# A nanobody interface with a DUF2255 domain-containing protein

A lone tryptophan, set in a helix, is the most distinctive residue of the site considered here on a DUF2255 domain-containing protein. The site also takes in a strand, loops rich in polar and basic residues, and a largely hydrophobic helical stretch.

The target sequence is: MTVQELETLVQSKKVHQIRCGDHRFIDITIVATEGRFFVRQYKFRKRSWYDAFLVNPEGAMKIGDLEVEIKGVVPDDIDQVNPKVNKAYRKLLGLIYPAMRLTYDTKKHEASTLELVPTL

The starting nanobody (VHH) is: QVQLQESGGGLVQPGGSLRLSCAASGRTFSGSAMSWFRQAPGKEREFVAVASRNDGSTFYADSVQGRFTVSRDDAKNTVYLQMNSLKPEDTAVYYCAIIEVNDFNIIYFYWGQGTQVTVSA

Structure prediction before any mutation:
């Protein structure tokens, strides 16, 4: 499977699943842009999937029945990629995007960008 | 199963007022945004207004700012849209929507069936 094929599959739906280490799969929105895959937090209470990936980057993402091994990492180029990730969320959410932004803290959301690097 | 039911639409003259209601049922929506969209004949659906449950903030499309007011009654699980100074270009089907993010960061949204607002010159 190519990265472009995976990108198309990810972009076909708003909700997919990820798993850190041997934890359970959780439902999450994954966005894709330029062959790269990203997730962000909306809730910031404590001990999240985000924190788990900072301790152990190994995991998987699940796209329908397809399971792909990943590493979840903070992108080294987060300041450069975040505008592109914002555009990907805007494209995915479409007309609900202005309303969606009132459901979370925008600054914390953008600071929480995590890249899912697939092992293909 | 989430259900959204809009009401309060109708025919009104330019400069008139209407109040739309949208009652949600099926489950509790903590951390949600309740919103209004509209679709005029032959046009794409567009955002109108949103009210956040979390901090009470609101946001409006430029075309309705200062004329429309969105509000919530959380005890009744209901969102309202007060529409004042109505213009013929406000003629559309108005849709209620709920946008919810759960504790696992999953985004859900739900649409109502719509209510017709007609502003006739």
């Amino acid at each position: 499977m190519t990265v472009q094929e995976l990108e198309t599959l990810v972009q076909s739906k708003k909700v997919h699943q990820i798993r850190c280490g041997d934890h359970r799969f959780i439902d999450i929105t994954i966005v894709a842009t330029e062959g790269r895959f990203f997730v962000r937090q909306y809730k910031f209470r404590k001990r999240s999937w985000y924190d788990a990936f900072l301790v152990n980057p190994e995991g998987a993402m699940k796209i329908g029945d397809l399971e792909v091994e990943i590493k979840g990492v903070v992108p080294d180029d987060i300041d450069q990629v975040n505008p592109k990730v914002n555009k990907a969320y805007r494209k995915l959410l479409g007309l609900i995007y202005p309303a969606m932004r009132l459901t979370y803290d925008t600054k914390k959301h953008e600071a929480s960008t995590l890249e899912l690097v697939p092992t293909l | 199963q989430v259900q959204l039911q809009e009401s309060g639409g109708g025919l009104v003259q330019p400069g008139g007022s209407l109040r739309l209601s949208c009652a949600a049922s099926g489950r509790t929506f903590s951390g949600s945004a309740m919103s209004w969209f509209r679709q005029a004949p032959g046009k794409e659906r567009e955002f109108v207004a949103v009210a956040s449950r979390n901090d009470g903030s609101t946001f409006y499309a430029d075309s309705v700012q200062g004329r429309f007011t969105v509000s919530r009654d959380d005890a009744k699980n209901t969102v309202y849209l007060q529409m004042n100074s109505l213009k013929p270009e406000d003629t559309a089907v108005y849709y209620c929507a709920i946008i919810e993010v759960n504790d696992f960061n999953i985004i859900y949204f739900y649409w109502g069936q719509g209510t017709q607002v007609t502003v006739s010159a």

All structures are computed rather than measured, and each change in binding reflects how a structure prediction model rates that variant's interface. Residues are numbered sequentially along each chain, without an antibody numbering scheme. Each design is made from the running best and compared with it. The first running best is the starting nanobody, which has no reliable placement on the target, so its residues have no assignable contacts.

## The three binding loops

The first design mutates serine 32 to leucine in CDR1, replacing a small hydroxyl side chain with a branched hydrocarbon. It is a poorer predicted binder. Its placement is uncertain, so no contact explains the loss.

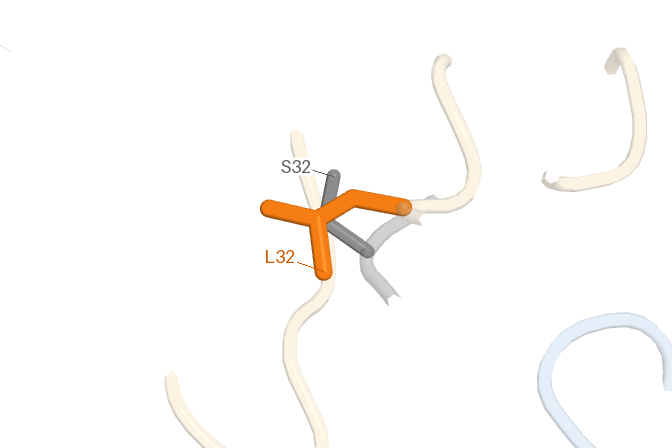
Serine 32 to leucine, with the old side chain gray and the new one orange; target residues, blue in close-ups, are too distant to be drawn. The close-ups each come from a single predicted structure, whose polar contacts are dashed; some don't hold up in repeat predictions, and the text doesn't count them.

The next design combines serine 35 to asparagine in CDR1 with isoleucine 107 to phenylalanine in CDR3, enlarging both side chains. The pair is computed to be unfavorable. No dependable pose emerges, and the loss cannot be assigned to either mutation.

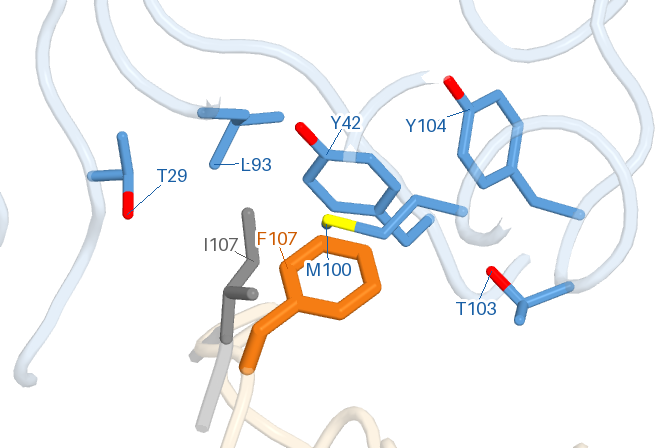
Isoleucine 107 to phenylalanine, with target residues including Thr29, Tyr42, Leu93 and Met100.

Valine 101 to methionine gives CDR3 a longer, more flexible nonpolar side chain. Predicted binding is essentially unchanged and the pose stays unresolved, so the mutation is not kept.

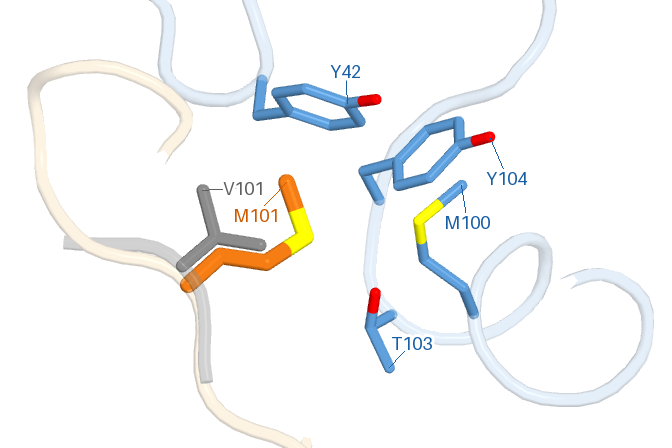
Valine 101 to methionine, with target Tyr42, Met100, Thr103 and Tyr104.

Isoleucine 99 to glycine removes a CDR3 side chain altogether. The change is computed to be neutral and is not retained. The glycine only grazes target Ile96 and Met100, perhaps too lightly to matter.

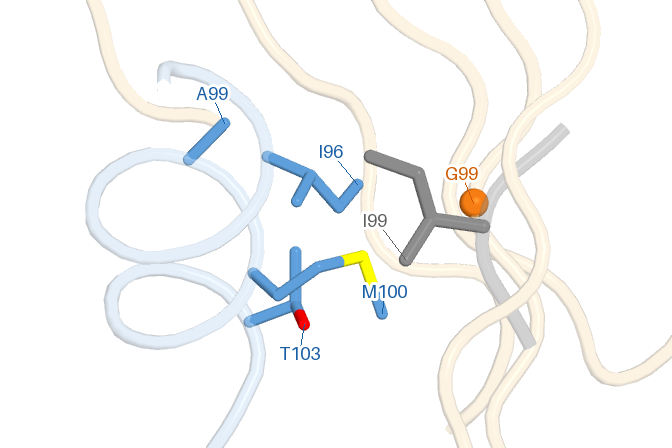
Isoleucine 99 to glycine, with target Ile96, Ala99, Met100 and Thr103.

In CDR2, valine 50 to tryptophan substitutes a large indole for a compact aliphatic group. This design is expected to be a weaker binder. The ring may be hard to accommodate, although no trustworthy pose shows this.

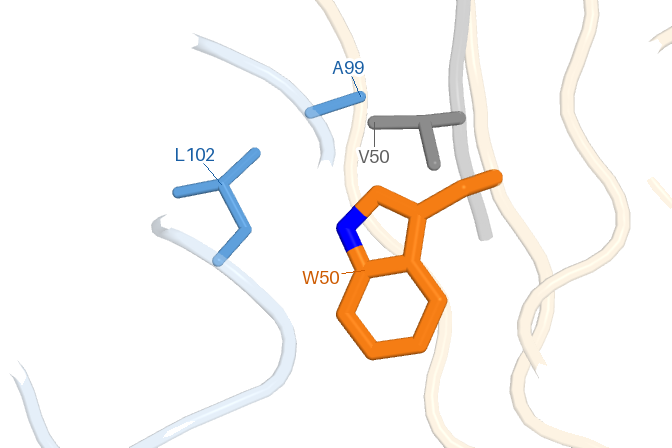
Valine 50 to tryptophan, with target Ala99 and Leu102.

Isoleucine 99 to arginine puts a long, positively charged side chain near the start of CDR3. The nanobody is predicted to bind more weakly, with its placement still unsettled. Since glycine is tolerated here, added charge or length is a likelier cause than loss of the isoleucine.

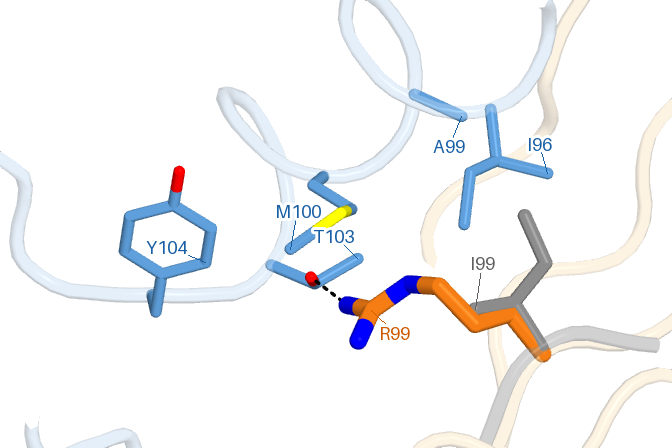
Isoleucine 99 to arginine, with target Ile96, Ala99, Met100, Thr103 and Tyr104.

Further along CDR3, asparagine 105 to methionine exchanges an amide for a thioether. The result is a poorer predicted binder. Lost hydrogen-bonding capacity could be responsible, but the contacts are too uncertain to say.

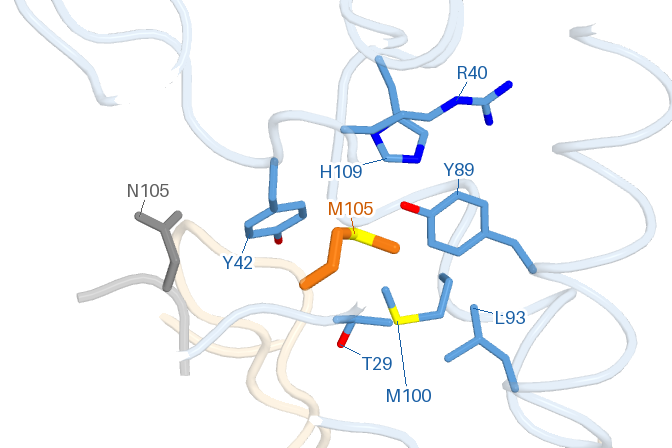
Asparagine 105 to methionine, with the old binder laid onto the new pose and target residues including Thr29, Arg40 and Tyr42.

Phenylalanine 104 to asparagine makes the neighboring CDR3 position smaller and polar. Expected binding stays about level, and the phenylalanine remains. The asparagine makes only marginal contact with target Asp27.

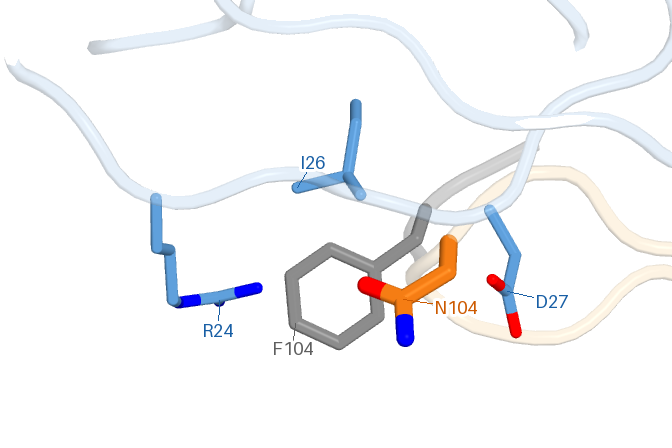
Phenylalanine 104 to asparagine, with target Arg24, Ile26 and Asp27.

Another design joins serine 32 to asparagine in CDR1 with phenylalanine 104 to proline in CDR3. Together they are computed to be unfavorable, and the complex remains poorly defined. Proline restricts the backbone and removes its amide hydrogen, but either mutation could be the cause.

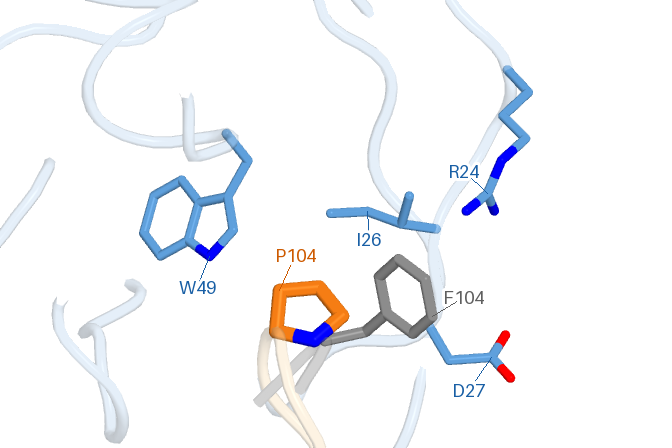
Phenylalanine 104 to proline, with target Arg24, Ile26, Asp27 and Trp49.

Phenylalanine 59 to methionine trades a CDR2 ring for a flexible chain that is also hydrophobic. The design is a comparable predicted binder, again without a settled pose, and is not carried forward.

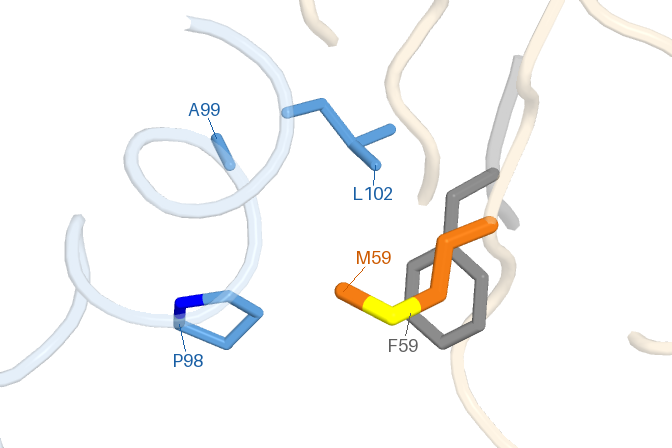
Phenylalanine 59 to methionine, with target Pro98, Ala99 and Leu102.

Isoleucine 107 to tyrosine introduces a phenol into CDR3. A weaker binder is expected. Both designs with an aromatic residue here lose ground, which may reflect a preference for aliphatic shape, though neither has reliable contacts and only this one isolates the position.

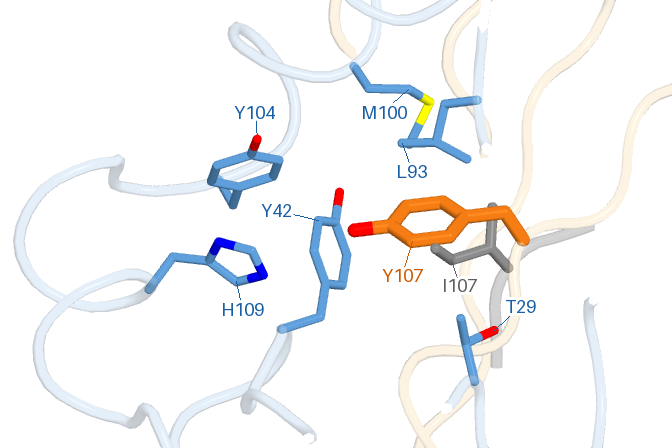
Isoleucine 107 to tyrosine, with target residues including Thr29, Tyr42, Leu93 and Met100.

Phenylalanine 59 to tyrosine in CDR2 comes together with isoleucine 99 to lysine in CDR3. The combination is predicted to bind more weakly and cannot be placed with assurance. It echoes the arginine result at binder position 99, although the new tyrosine may contribute.

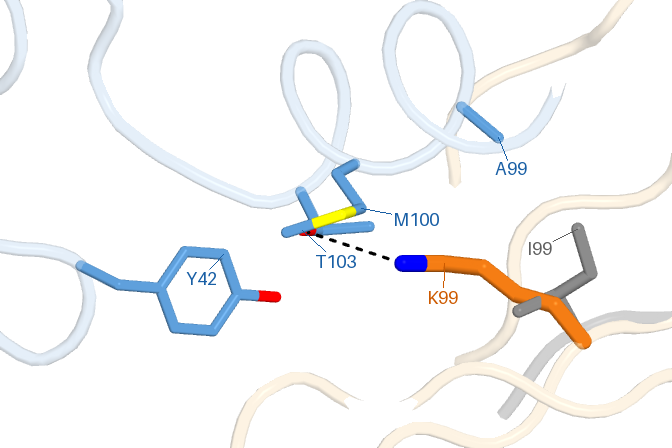
Isoleucine 99 to lysine, with the old binder laid onto the new pose and target Tyr42, Ala99, Met100 and Thr103.

## Small side chains in CDR1 and CDR2

Serine 32 to phenylalanine places an aromatic ring in CDR1. The mutation is computed to be unfavorable, with no defined interface to account for it. Every design that enlarges this serine fares worse, so the loop itself may favor a small residue.

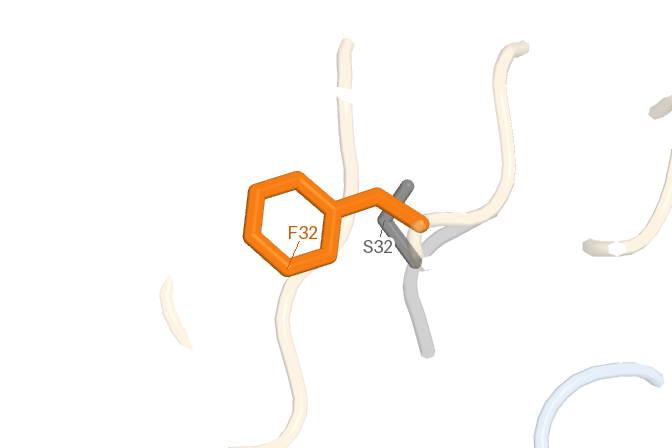
Serine 32 to phenylalanine, with no target residue near enough to be drawn.

Serine 52 to arginine adds length and positive charge to CDR2. This design is a poorer predicted binder, and the starting nanobody remains the running best. The uncertain pose leaves open whether size or charge is at fault.

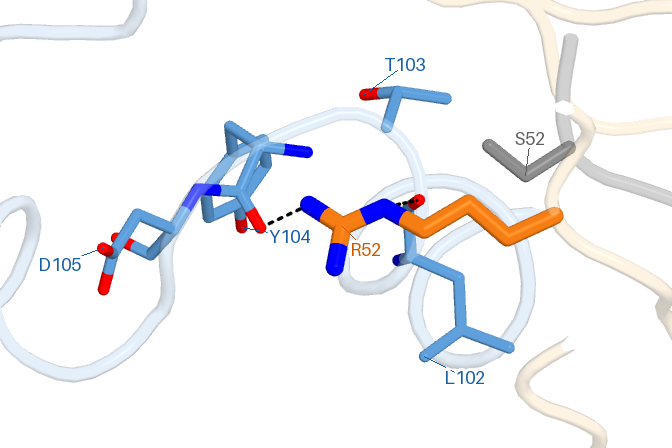
Serine 52 to arginine, with target Leu102, Thr103, Tyr104 and Asp105.

Alanine 33 to phenylalanine in CDR1 is paired with isoleucine 106 to glycine in CDR3; neither original residue has assignable contacts. The design is a far better predicted binder and becomes the running best, carrying both mutations forward. Binder Phe33 rests against target Met100, Thr103 and Tyr104, while Gly106 just brushes target Asp27, Ile28 and Thr29. The ring plausibly covers nonpolar surface that alanine cannot reach, and glycine may let CDR3 bend close to the target strand. Neither mutation is tested alone, so the gain belongs to the pair.

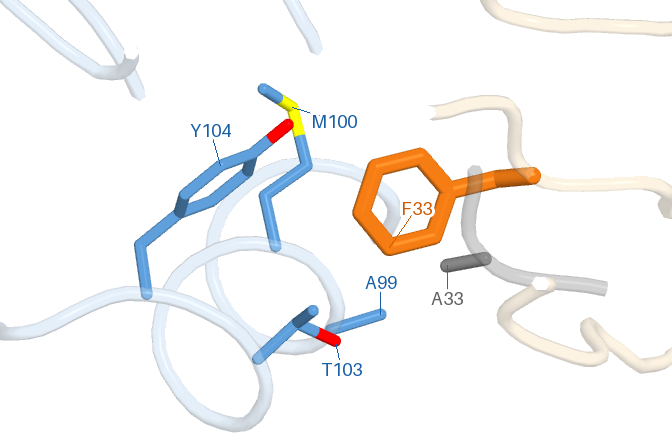
Alanine 33 to phenylalanine, with target Ala99, Met100, Thr103 and Tyr104.

## CDR3 and the loop beside target Trp49

The next mutation is asparagine 105 to aspartate in CDR3. In the running best, the asparagine lies against target Gln41 and Tyr42, hydrogen-bonds to Trp49, and shares a backbone-to-backbone hydrogen bond with Thr29. The new design is predicted to bind more tightly and takes over as the running best.

Binder Asp105 preserves those contacts and adds hydrogen bonds to the backbone of target Tyr42 and Lys43. Binder Asn102 also gains a hydrogen bond to the backbone of target Asp27. Aspartate has nearly the shape of asparagine, but its carboxylate accepts hydrogen bonds at both oxygens. That probably suits a loop presenting backbone amide groups, and the basic character of this target segment may help.

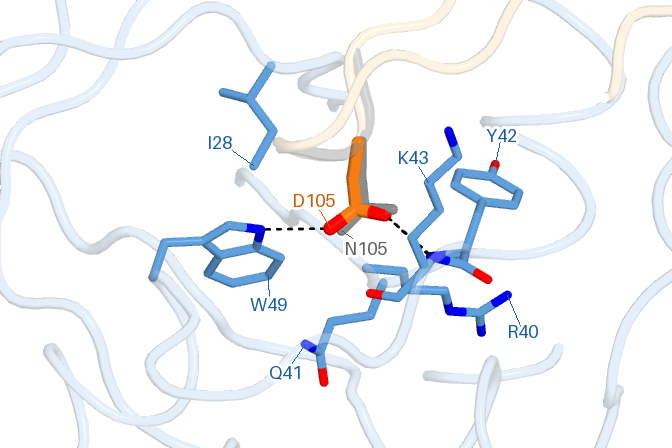
Asparagine 105 to aspartate, with target Ile28, Arg40, Gln41, Tyr42, Lys43 and Trp49.

## The helical face around target Met100

Phenylalanine 33 to methionine alters the CDR1 residue that, in the running best, contacts target Met100 and Thr103. Predicted binding is about the same, so phenylalanine stays. The methionine sits against target Ala99 and Met100. One hydrophobic contact appears to substitute for another, suggesting that nonpolar bulk matters more here than aromaticity.

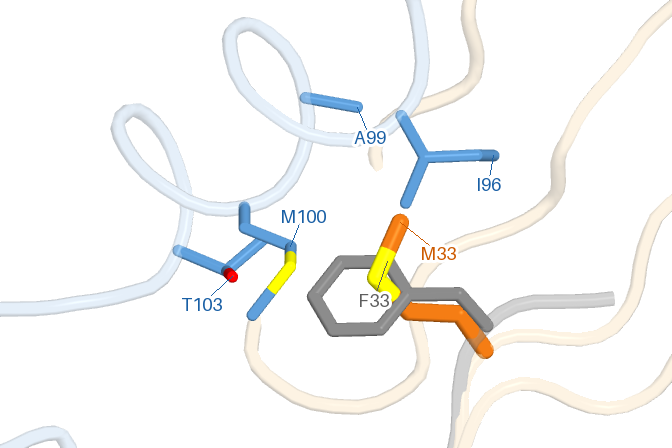
Phenylalanine 33 to methionine, with target Ile96, Ala99, Met100 and Thr103.

Serine 52 to leucine replaces a CDR2 residue that only skims target Thr103. The design is expected to be a stronger binder and becomes the running best. Binder Leu52 nestles against target Ala99, Leu102 and Thr103, and the adjacent binder Arg53 gains contact with Thr103. Leucine probably fills space that serine leaves open over the nonpolar helical face. The earlier loss with arginine suggests that length alone is insufficient, although that mutation is made in a different background.

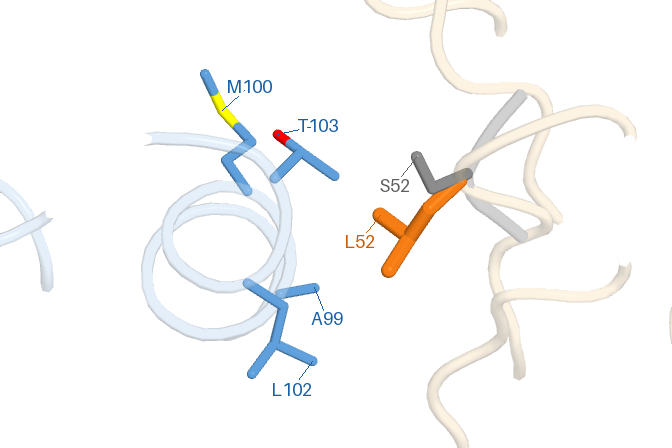
Serine 52 to leucine, with target Ala99, Met100, Leu102 and Thr103.

## The interface as a whole

The best design overall carries alanine 33 to phenylalanine, serine 52 to leucine, asparagine 105 to aspartate and isoleucine 106 to glycine. It is a far better predicted binder than the start, and its interface is modelled with confidence.

Its sequence is: QVQLQESGGGLVQPGGSLRLSCAASGRTFSGSFMSWFRQAPGKEREFVAVALRNDGSTFYADSVQGRFTVSRDDAKNTVYLQMNSLKPEDTAVYYCAIIEVNDFDGIYFYWGQGTQVTVSA

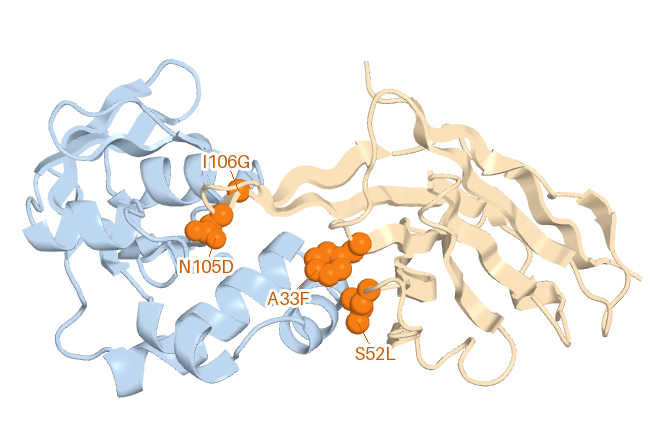
The whole final complex, with the target pale blue, the binder pale orange and side chains that differ from the start as orange spheres.

On the target's helical face, the predictions favor a broad hydrophobic cover. Binder position 33 suits phenylalanine or methionine against target Met100, and position 52 suits leucine against Ala99, Leu102 and Thr103. Residues present from the start complete the cover: binder Val50, Ile99, Phe109 and the framework residues Phe37 and Phe47 gather around target Ile96, while binder Phe59 meets target Ala99.

Along the strand and the loop beside target Trp49, the predictions favor a closely fitting, hydrogen-bonded CDR3. Binder position 105 does best with the short carboxylate of aspartate, and glycine at 106 is supported only together with Phe33. Binder Ile107 hydrogen-bonds through its backbone to target Thr29 and lies against Tyr42, Leu93 and Met100. Binder Asp103 forms a salt bridge with target Lys43, and binder Tyr108 hydrogen-bonds to target Asp27, though neither is tested by mutation.

In the binder, the predictions disfavor larger residues at 32, tryptophan at 50, arginine at 52, positive charge at 99, methionine at 105 and probably aromatic rings at 107. These cautions are less secure, because they come from designs without a reliable pose. The best-supported preference is for nonpolar side chains against the helix and a compact hydrogen-bond acceptor against the loop backbone beside the target's tryptophan.